Reading a minibinder's interface with the VapC ribonuclease aq_1901

The surface our binder covers is mostly helical, a patch of hydrophobic side chains bordered by many glutamates and aspartates. It belongs to the VapC ribonuclease aq_1901 from Aquifex aeolicus. Every structure and outcome here reflects how a predictive model sees the interface, and none comes from the laboratory.

The target sequence: MKLLDTTVLLDFLSGEEEKVETIEQFFEELSQKGEKLFVPEEVIIELVYFLEHGYKWEREDIYEVVETILNDELFNVELKPFIREAIKLYSKRQGTFLDCLKSVKAKKMGIKEVVSFGRRFKKLGFKTVNPYEES

The starting binder, 93 residues long: SDEEEFEGLTEEERQEVIREKLERMAIVLAFMARLLERAKPAKPIQIDAARASGELSPEEIEELEARKQARIDYAAERFAAYLERFDEVLARL

Structure prediction before any mutation:
Amino acid sequence: MKLLDTTVLLDFLSGEEEKVETIEQFFEELSQKGEKLFVPEEVIIELVYFLEHGYKWEREDIYEVVETILNDELFNVELKPFIREAIKLYSKRQGTFLDCLKSVKAKKMGIKEVVSFGRRFKKLGFKTVNPYEES
Amino acid sequence: SDEEEFEGLTEEERQEVIREKLERMAIVLAFMARLLERAKPAKPIQIDAARASGELSPEEIEELEARKQARIDYAAERFAAYLERFDEVLARL
Repeated sequence: MKLLDTTVLLDFLSGEEEKVETIEQFFEELSQKGEKLFVPEEVIIELVYFLEHGYKWEREDIYEVVETILNDELFNVELKPFIREAIKLYSKRQGTFLDCLKSVKAKKMGIKEVVSFGRRFKKLGFKTVNPYEES
Repeated sequence: SDEEEFEGLTEEERQEVIREKLERMAIVLAFMARLLERAKPAKPIQIDAARASGELSPEEIEELEARKQARIDYAAERFAAYLERFDEVLARL
């Protein structure tokens, strides 16, 4: 099993035709051997960040790309159930992808309160504990 | 709404935003199509070899094939839905 880096994944998604064809042939060879590619959660985080902030893609399109990766047998995505739930929350504009992922991880642990100065985690279903508020 | 999304834009600017959206959606469609094509069932030779070797029971083979088909069906459904959205955006041009 090999680790798939963000740069190769971006080239496969939107690179020049020659690069895409080369990567596709490489992926086909791995698939025929039954070999998988490990995709760390950091690669998904970087991918979402670059598509949103670098390329200015809309969340709905980013969601489809990530969901397509999650459904493909070639890609062994780290924390796949957490990422799938996080990208859904992200597509519904419940927060940044990273905040959605934090939320999914915290909920899995049974955490219901977030120490935060803002209210951005309220949409994600948390009670906010602000250290500067009296009560 | 279209009014909020395009507030303050000229017609030419509105059409350019729509064309840019179509371009990235075409990239997404091409990506989905490539992965869908590779997600097709295992080649007959690979399945026949596993069946002939006796490494998998008939029930295990059936379950493997059902899981692969479910992934293909899901990917095809998502592709069709996204293509429908592409057509909807195209109609706004």

The binder's second helix lays Ile27, Val28, Phe31 and Leu35 across the patch, formed by target Phe12, Leu13, Trp57, Val65, Thr68 and Ile69. Its third helix runs along the acidic edge from target Asp61 to Glu73. Substitutions are always in the binder, and each variant is compared with the template, the best design so far.

We begin with Met32 to Lys and Lys43 to Gln, and computed binding goes down. Met32 only grazes target Glu64 and Thr68, whereas lysine forms a salt bridge with the first and a hydrogen bond with the second. Position 43 stays marginal. However, binder Arg34 loses its hold on target Phe12 and Val20, which may outweigh the gains.

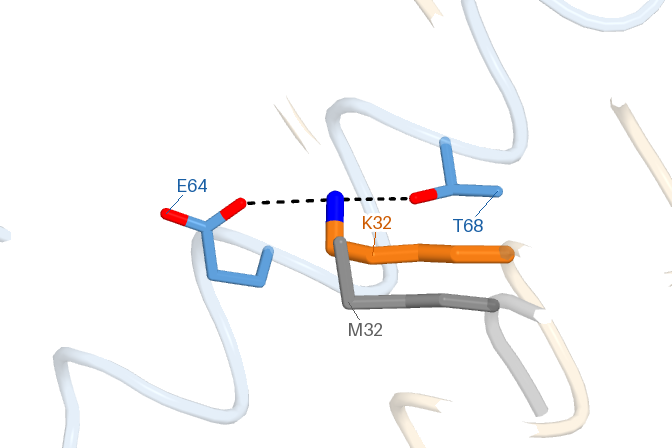
Met32 to Lys beside target Glu64 and Thr68, with the old side chain gray, the new one orange and target residues blue. In every panel, a dashed line is a polar contact in that particular model; the discussion ignores those that don't recur across predictions.

Next come Met25 to Trp and Arg71 to Met. The predicted effect is strongly negative. In the template, Met25 brushes target Asp61, while Arg71 pairs with target Glu73 and hydrogen-bonds through its backbone to target Asn71. The variant cannot be placed reliably on the target, so we have no new contacts to explain the result.

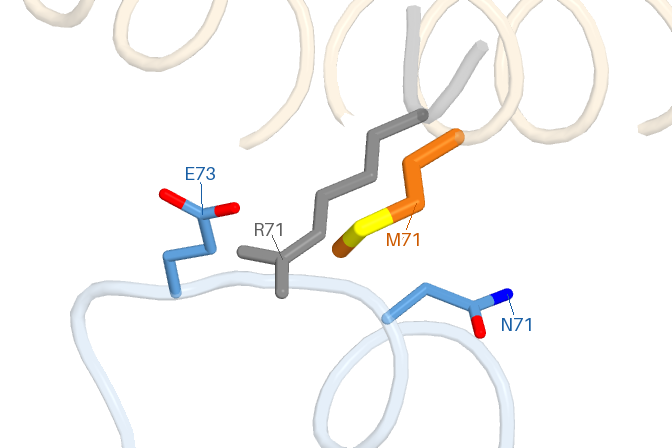
Arg71 to Met, with target Asn71 and Glu73.

With Val28 to Asp and Arg78 to Lys, computed binding drops sharply. Val28 normally rests on target Trp57 and Val65, and Arg78 forms a salt bridge with target Glu64. The new arrangement is uncertain. Lysine keeps the positive charge, so burying an aspartate against hydrophobic residues is the likelier problem, though the pair cannot be separated.

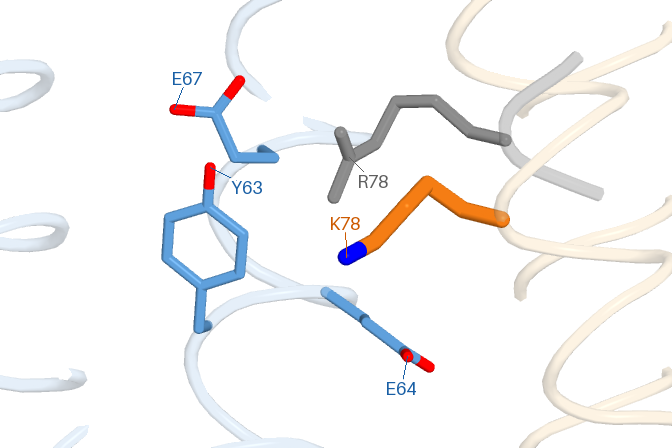
Arg78 to Lys, with target Tyr63, Glu64 and Glu67.

The variant with Met25 to Asp and Gln46 to Asn is far inferior by the score. Again no trustworthy complex emerges. Aspartate could be repelled by target Asp61, and the shorter asparagine might miss the hydrogen bond that Gln46 makes to the backbone of target Gln32, but both ideas are conjecture.

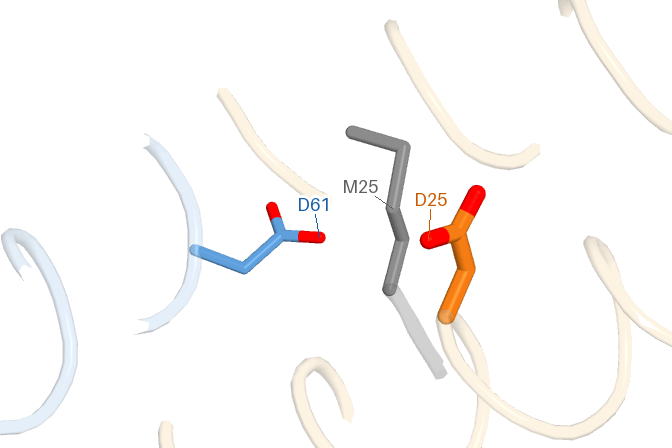
Met25 to Asp, with target Asp61.

Now take Glu5 to Thr and Arg34 to Lys, for which the predicted effect is negative. Threonine removes a like charge from near target Glu58, which ought to be harmless. But Arg34 touches target Val20 and Glu24 and hydrogen-bonds to the backbone of target Phe12, and lysine keeps only Glu24. Binder Leu35 also slips off Phe12. Positive charge alone seems insufficient here.

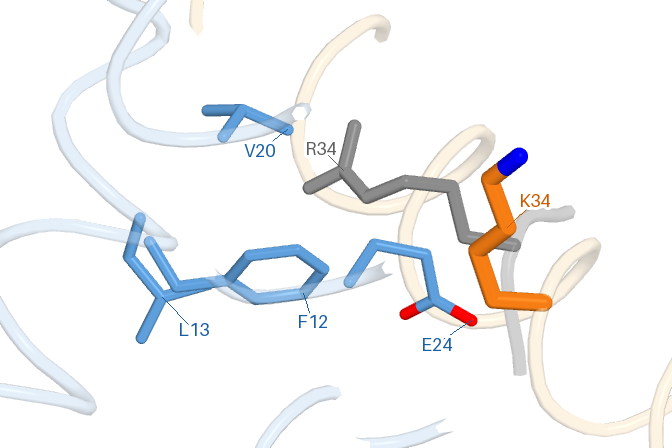
Arg34 to Lys, with target Phe12, Leu13, Val20 and Glu24.

For Arg34 to Leu with Tyr82 to His, computed binding goes down a long way. Leucine touches target Phe12 and Glu24, but offers no side-chain hydrogen bond and misses Val20. Tyr82 donates a hydrogen bond to target Asp61 and lies against Glu64, while histidine scarcely reaches either. Both positions may need the longer side chain.

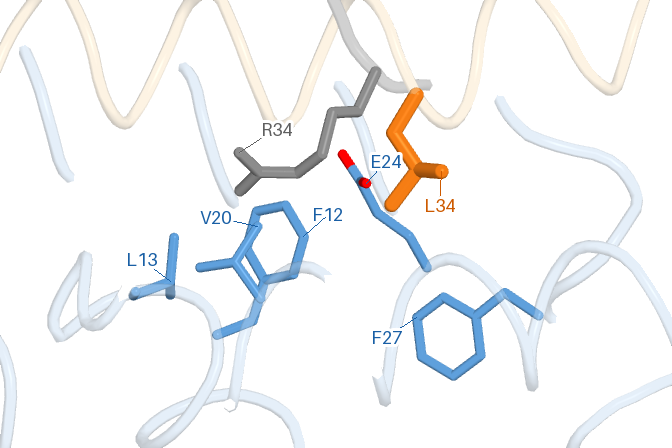
Arg34 to Leu, with target Phe12, Leu13, Val20, Glu24 and Phe27.

Tyr74 to Lys and Arg78 to Phe give a variant that is much inferior by the score. The original residues both lie against target Glu67, with Tyr74 hydrogen-bonding to it and Arg78 also pairing with target Glu64. The model finds no dependable placement for the variant, leaving the cause open.

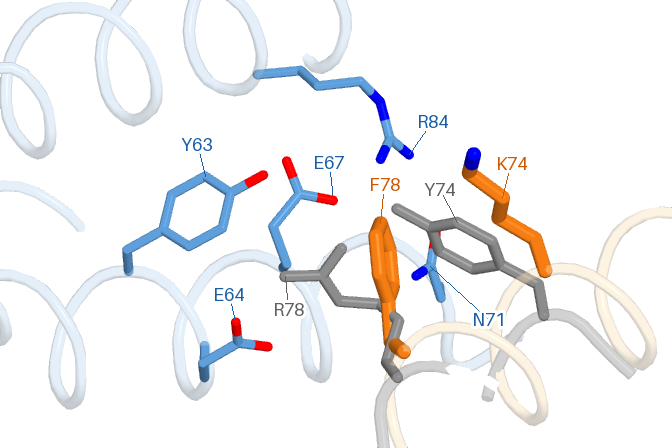
Tyr74 to Lys and Arg78 to Phe, with target Tyr63, Glu64, Glu67, Asn71 and Arg84.

With Arg71 to Glu and Ala75 to Gln, computed binding is about unchanged. The salt bridge to target Glu73 becomes a meeting of like charges, but binder Lys68 now pairs with Glu73, and Gln75 settles against target Asn71, which alanine hardly touches. These additions may compensate for the reversed charge.

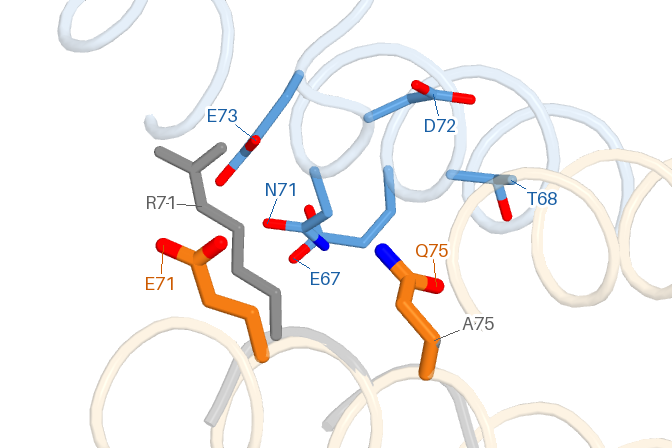
Arg71 to Glu and Ala75 to Gln, with target Glu67, Thr68, Asn71, Asp72 and Glu73.

We turn to Leu35 to Met and Pro41 to Arg, and computed binding goes up. Methionine keeps leucine's contacts with target Phe12 and Thr68 and extends to Asp72 and Phe75. Proline has no lasting partner, whereas Arg41 forms a salt bridge with target Glu28. Binder Arg38 adds a hydrogen bond to target Ser31, and binder Lys68 pairs with target Glu73. Fuller packing and complementary charge could both contribute. The two substitutions are carried forward in a new template.

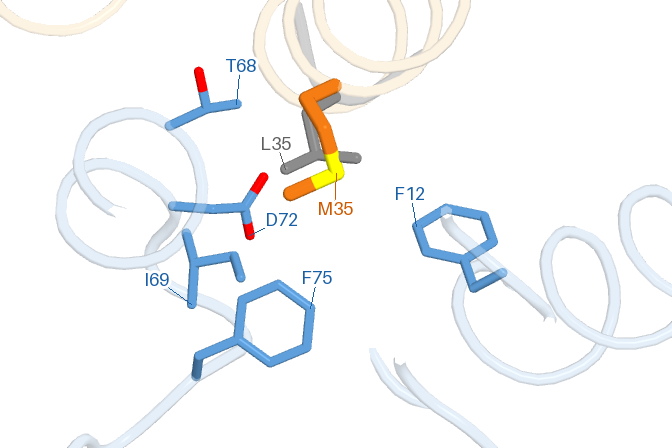
Leu35 to Met, with target Phe12, Thr68, Ile69, Asp72 and Phe75.

On that template, Met25 to Phe and Val28 to Gln have a large negative predicted effect. Position 25 still only skims target Asp61. Gln28 keeps target Val65 but exchanges Trp57 for Glu64, and binder Phe31 loses target Ile69. As with aspartate, a polar group at position 28 may unsettle the hydrophobic center, although a contribution from Phe25 cannot be excluded.

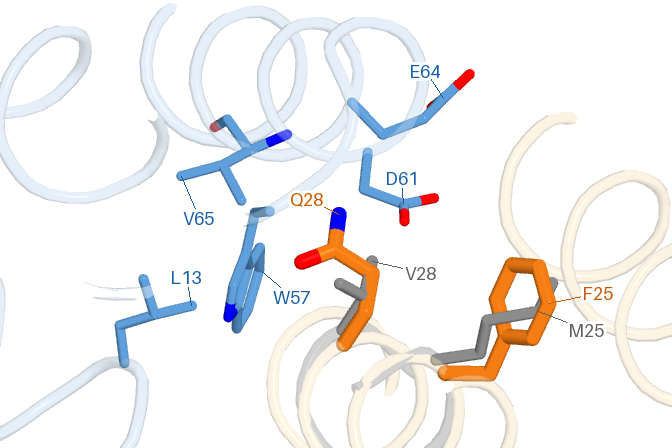
Val28 to Gln and Met25 to Phe, with target Leu13, Trp57, Asp61, Glu64 and Val65.

Arg24 to Val with Ala91 to Gly is roughly level by the score. Valine gives up the salt bridge to target Glu58, yet stays on Trp57 and also rests against Asp61. Position 91 has no steady contact in either form. The salt bridge appears dispensable, and the template stays as it is.

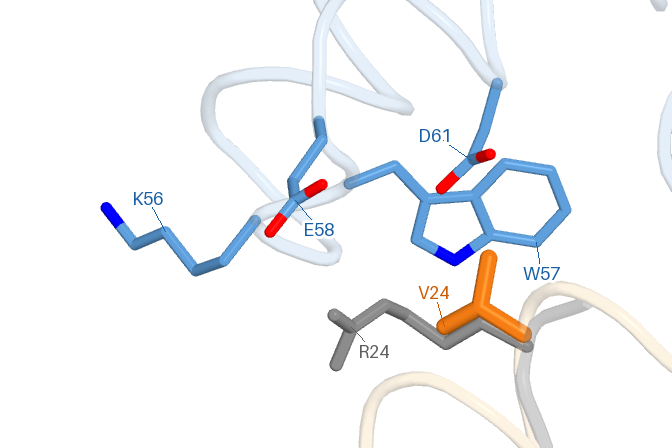
Arg24 to Val, with target Lys56, Trp57, Glu58 and Asp61.

For Lys68 to His and Ala75 to Ser, the predicted effect is about neutral. Histidine lies against target Glu73 without lysine's salt bridge, and serine, like alanine, hardly reaches target Asn71. Binder Arg71 also stops pairing with Glu73, while binder Arg38 gains target Phe27 and Glu28. Charge pairing at Glu73 looks negotiable.

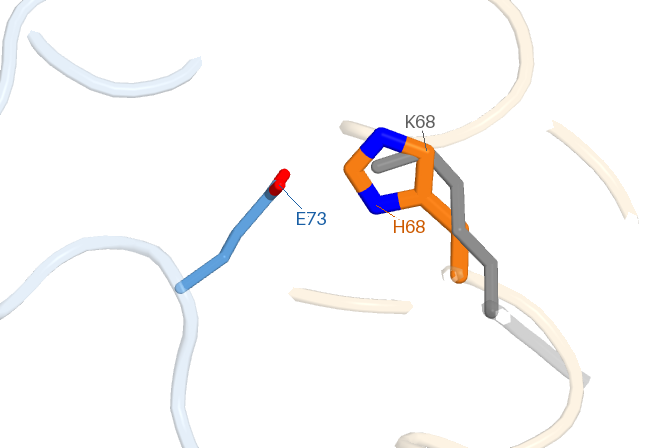
Lys68 to His, with target Glu73.

Computed binding goes down with Lys21 to Thr and Phe31 to Tyr. Phe31 sits among target Phe12, Leu13, Val65, Thr68 and Ile69; tyrosine loses Ile69 and brings a hydroxyl into a largely nonpolar pocket. Threonine abandons the salt bridge to target Glu58, and binder Arg24 lets go of that glutamate too. Either substitution could be responsible.

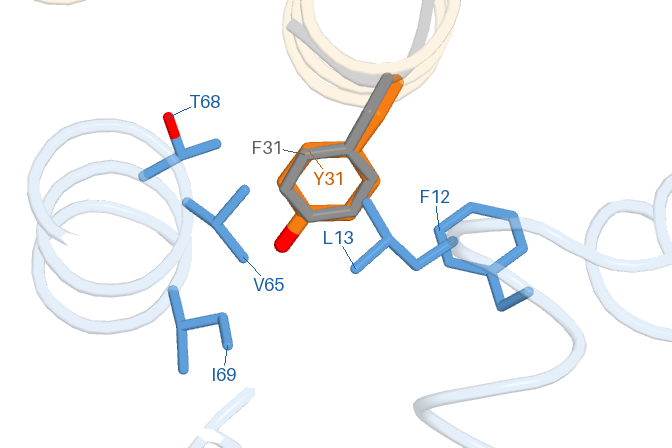
Phe31 to Tyr, with target Phe12, Leu13, Val65, Thr68 and Ile69.

Arg38 to Met and Arg78 to Phe leave computed binding much where it was. Met38 trades the hydrogen bond to target Ser31 and the salt bridge to Asp72 for packing along target Glu24, Phe27, Glu28 and Ser31. Phe78 lies on target Glu64 and Glu67 without a salt bridge. Packing can apparently stand in for charge here. This also casts suspicion on Lys74 in the earlier Phe78 variant, though the template has since changed.

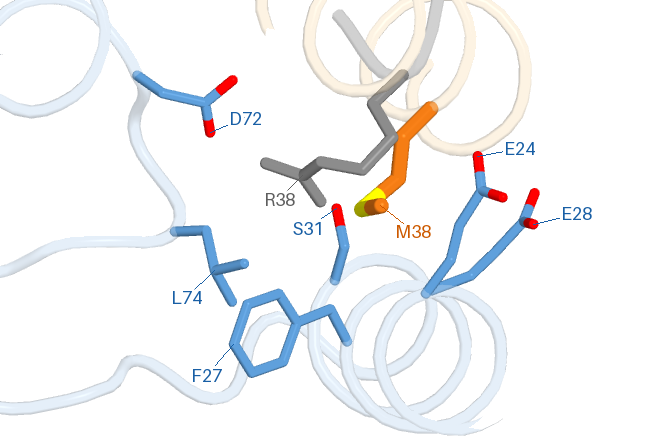
Arg38 to Met, with target Glu24, Phe27, Glu28, Ser31, Asp72 and Leu74.

The pair Arg71 to Lys and Ala75 to Met is comparable by the score. Lysine preserves the salt bridge to target Glu73, and both new residues lean on target Asn71. Meanwhile binder Tyr74 and Arg78 come away from target Glu67, so gains and losses may cancel.

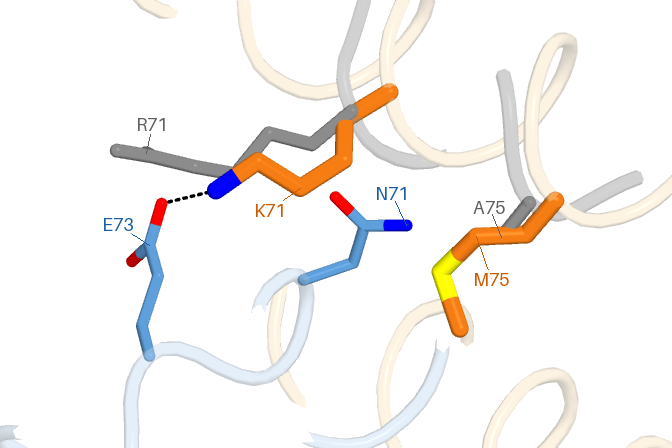
Arg71 to Lys and Ala75 to Met, with target Asn71 and Glu73.

With Phe31 to Ile and Arg71 to Tyr, the predicted effect is negative. Of the pocket that phenylalanine fills, isoleucine touches only target Leu13, and binder Val28 loses target Val65. Tyr71 gives up the salt bridge but contacts target Asp72 and Glu73, hydrogen-bonding to the latter's backbone. Since position 71 has tolerated even a charge reversal, the underfilled pocket is the more plausible cause.

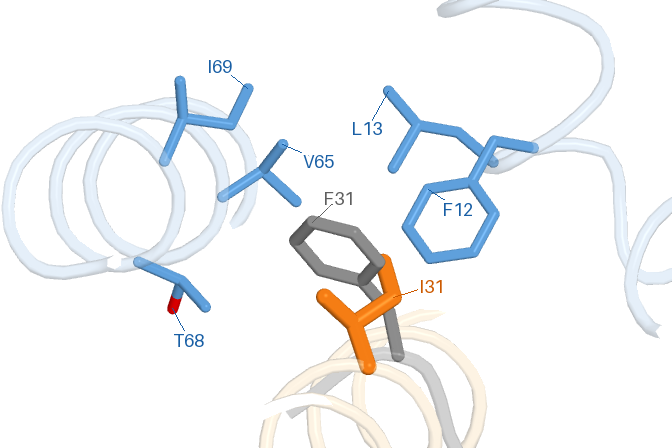
Phe31 to Ile, with target Phe12, Leu13, Val65, Thr68 and Ile69.

Now combine Arg24 to Val with Arg71 to Leu. This variant is superior by the score. Val24 again rests on target Trp57 and Asp61, and Leu71 lies against target Glu73, each giving up a salt bridge. Binder Arg34 exchanges its hydrogen bond to the backbone of target Phe12 for packing on that residue and a salt bridge to target Glu24. Binder Arg38 gains target Phe27, while binder Tyr74 leaves target Glu67. Val24 was neutral alongside Gly91, which hints at Leu71 or the combination, but the contacts do not clearly explain the gain. Both substitutions are kept.

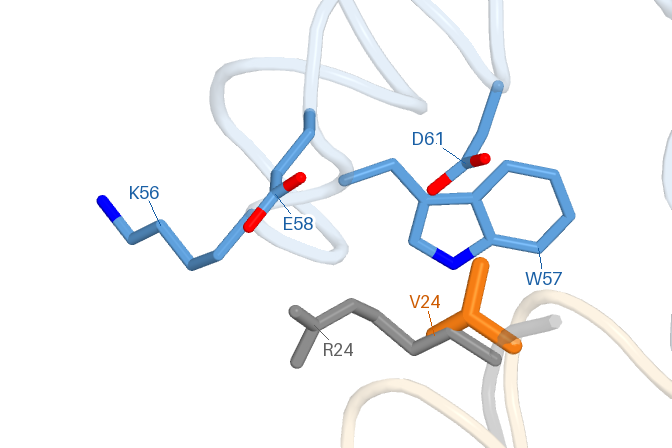
Arg24 to Val, with target Lys56, Trp57, Glu58 and Asp61.

That gives the best design of the run, carrying Arg24 to Val, Leu35 to Met, Pro41 to Arg and Arg71 to Leu. Its modelled interface is confident, and its computed binding is far above that of the starting design.

Its sequence: SDEEEFEGLTEEERQEVIREKLEVMAIVLAFMARMLERAKRAKPIQIDAARASGELSPEEIEELEARKQALIDYAAERFAAYLERFDEVLARL

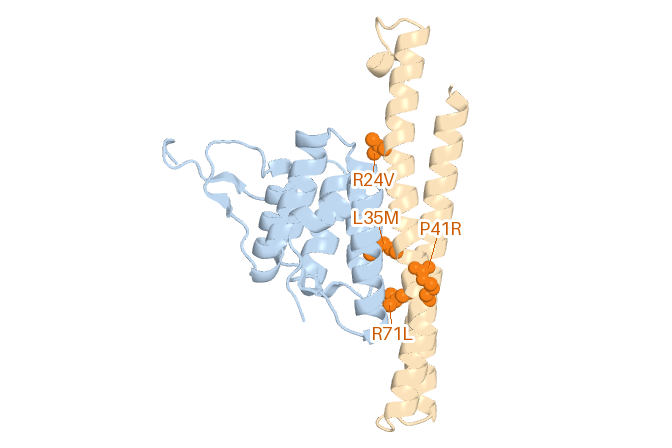
The whole final complex, with the target pale blue, the binder pale orange and side chains that differ from the start as orange spheres.

So what does this target want? With the caution that substitutions always came in pairs, the predictions favor a hydrophobic center on the binder's second helix. Phe31 fills the pocket around target Phe12, Leu13 and Ile69, Met35 reaches target Phe75, and Val24, Ile27 and Val28 cover target Trp57. Around that center they favor long, positive side chains: Arg34 spanning target Phe12, Val20 and Glu24, Arg41 at target Glu28, and Lys21 at target Glu58. On the third helix, they favor retaining Tyr82 at target Asp61 and Tyr74 at target Asn71.

Yet an acidic neighbor does not always call for a salt bridge, since binder positions 24, 38, 68, 71 and 78 can each accept an uncharged residue. The predictions argue against polar residues at 28, a smaller or hydroxyl-bearing side chain at 31, and anything shorter than arginine at 34. They also favor leaving Met25 alone: it makes little contact, but computed binding falls steeply in every variant that replaces it.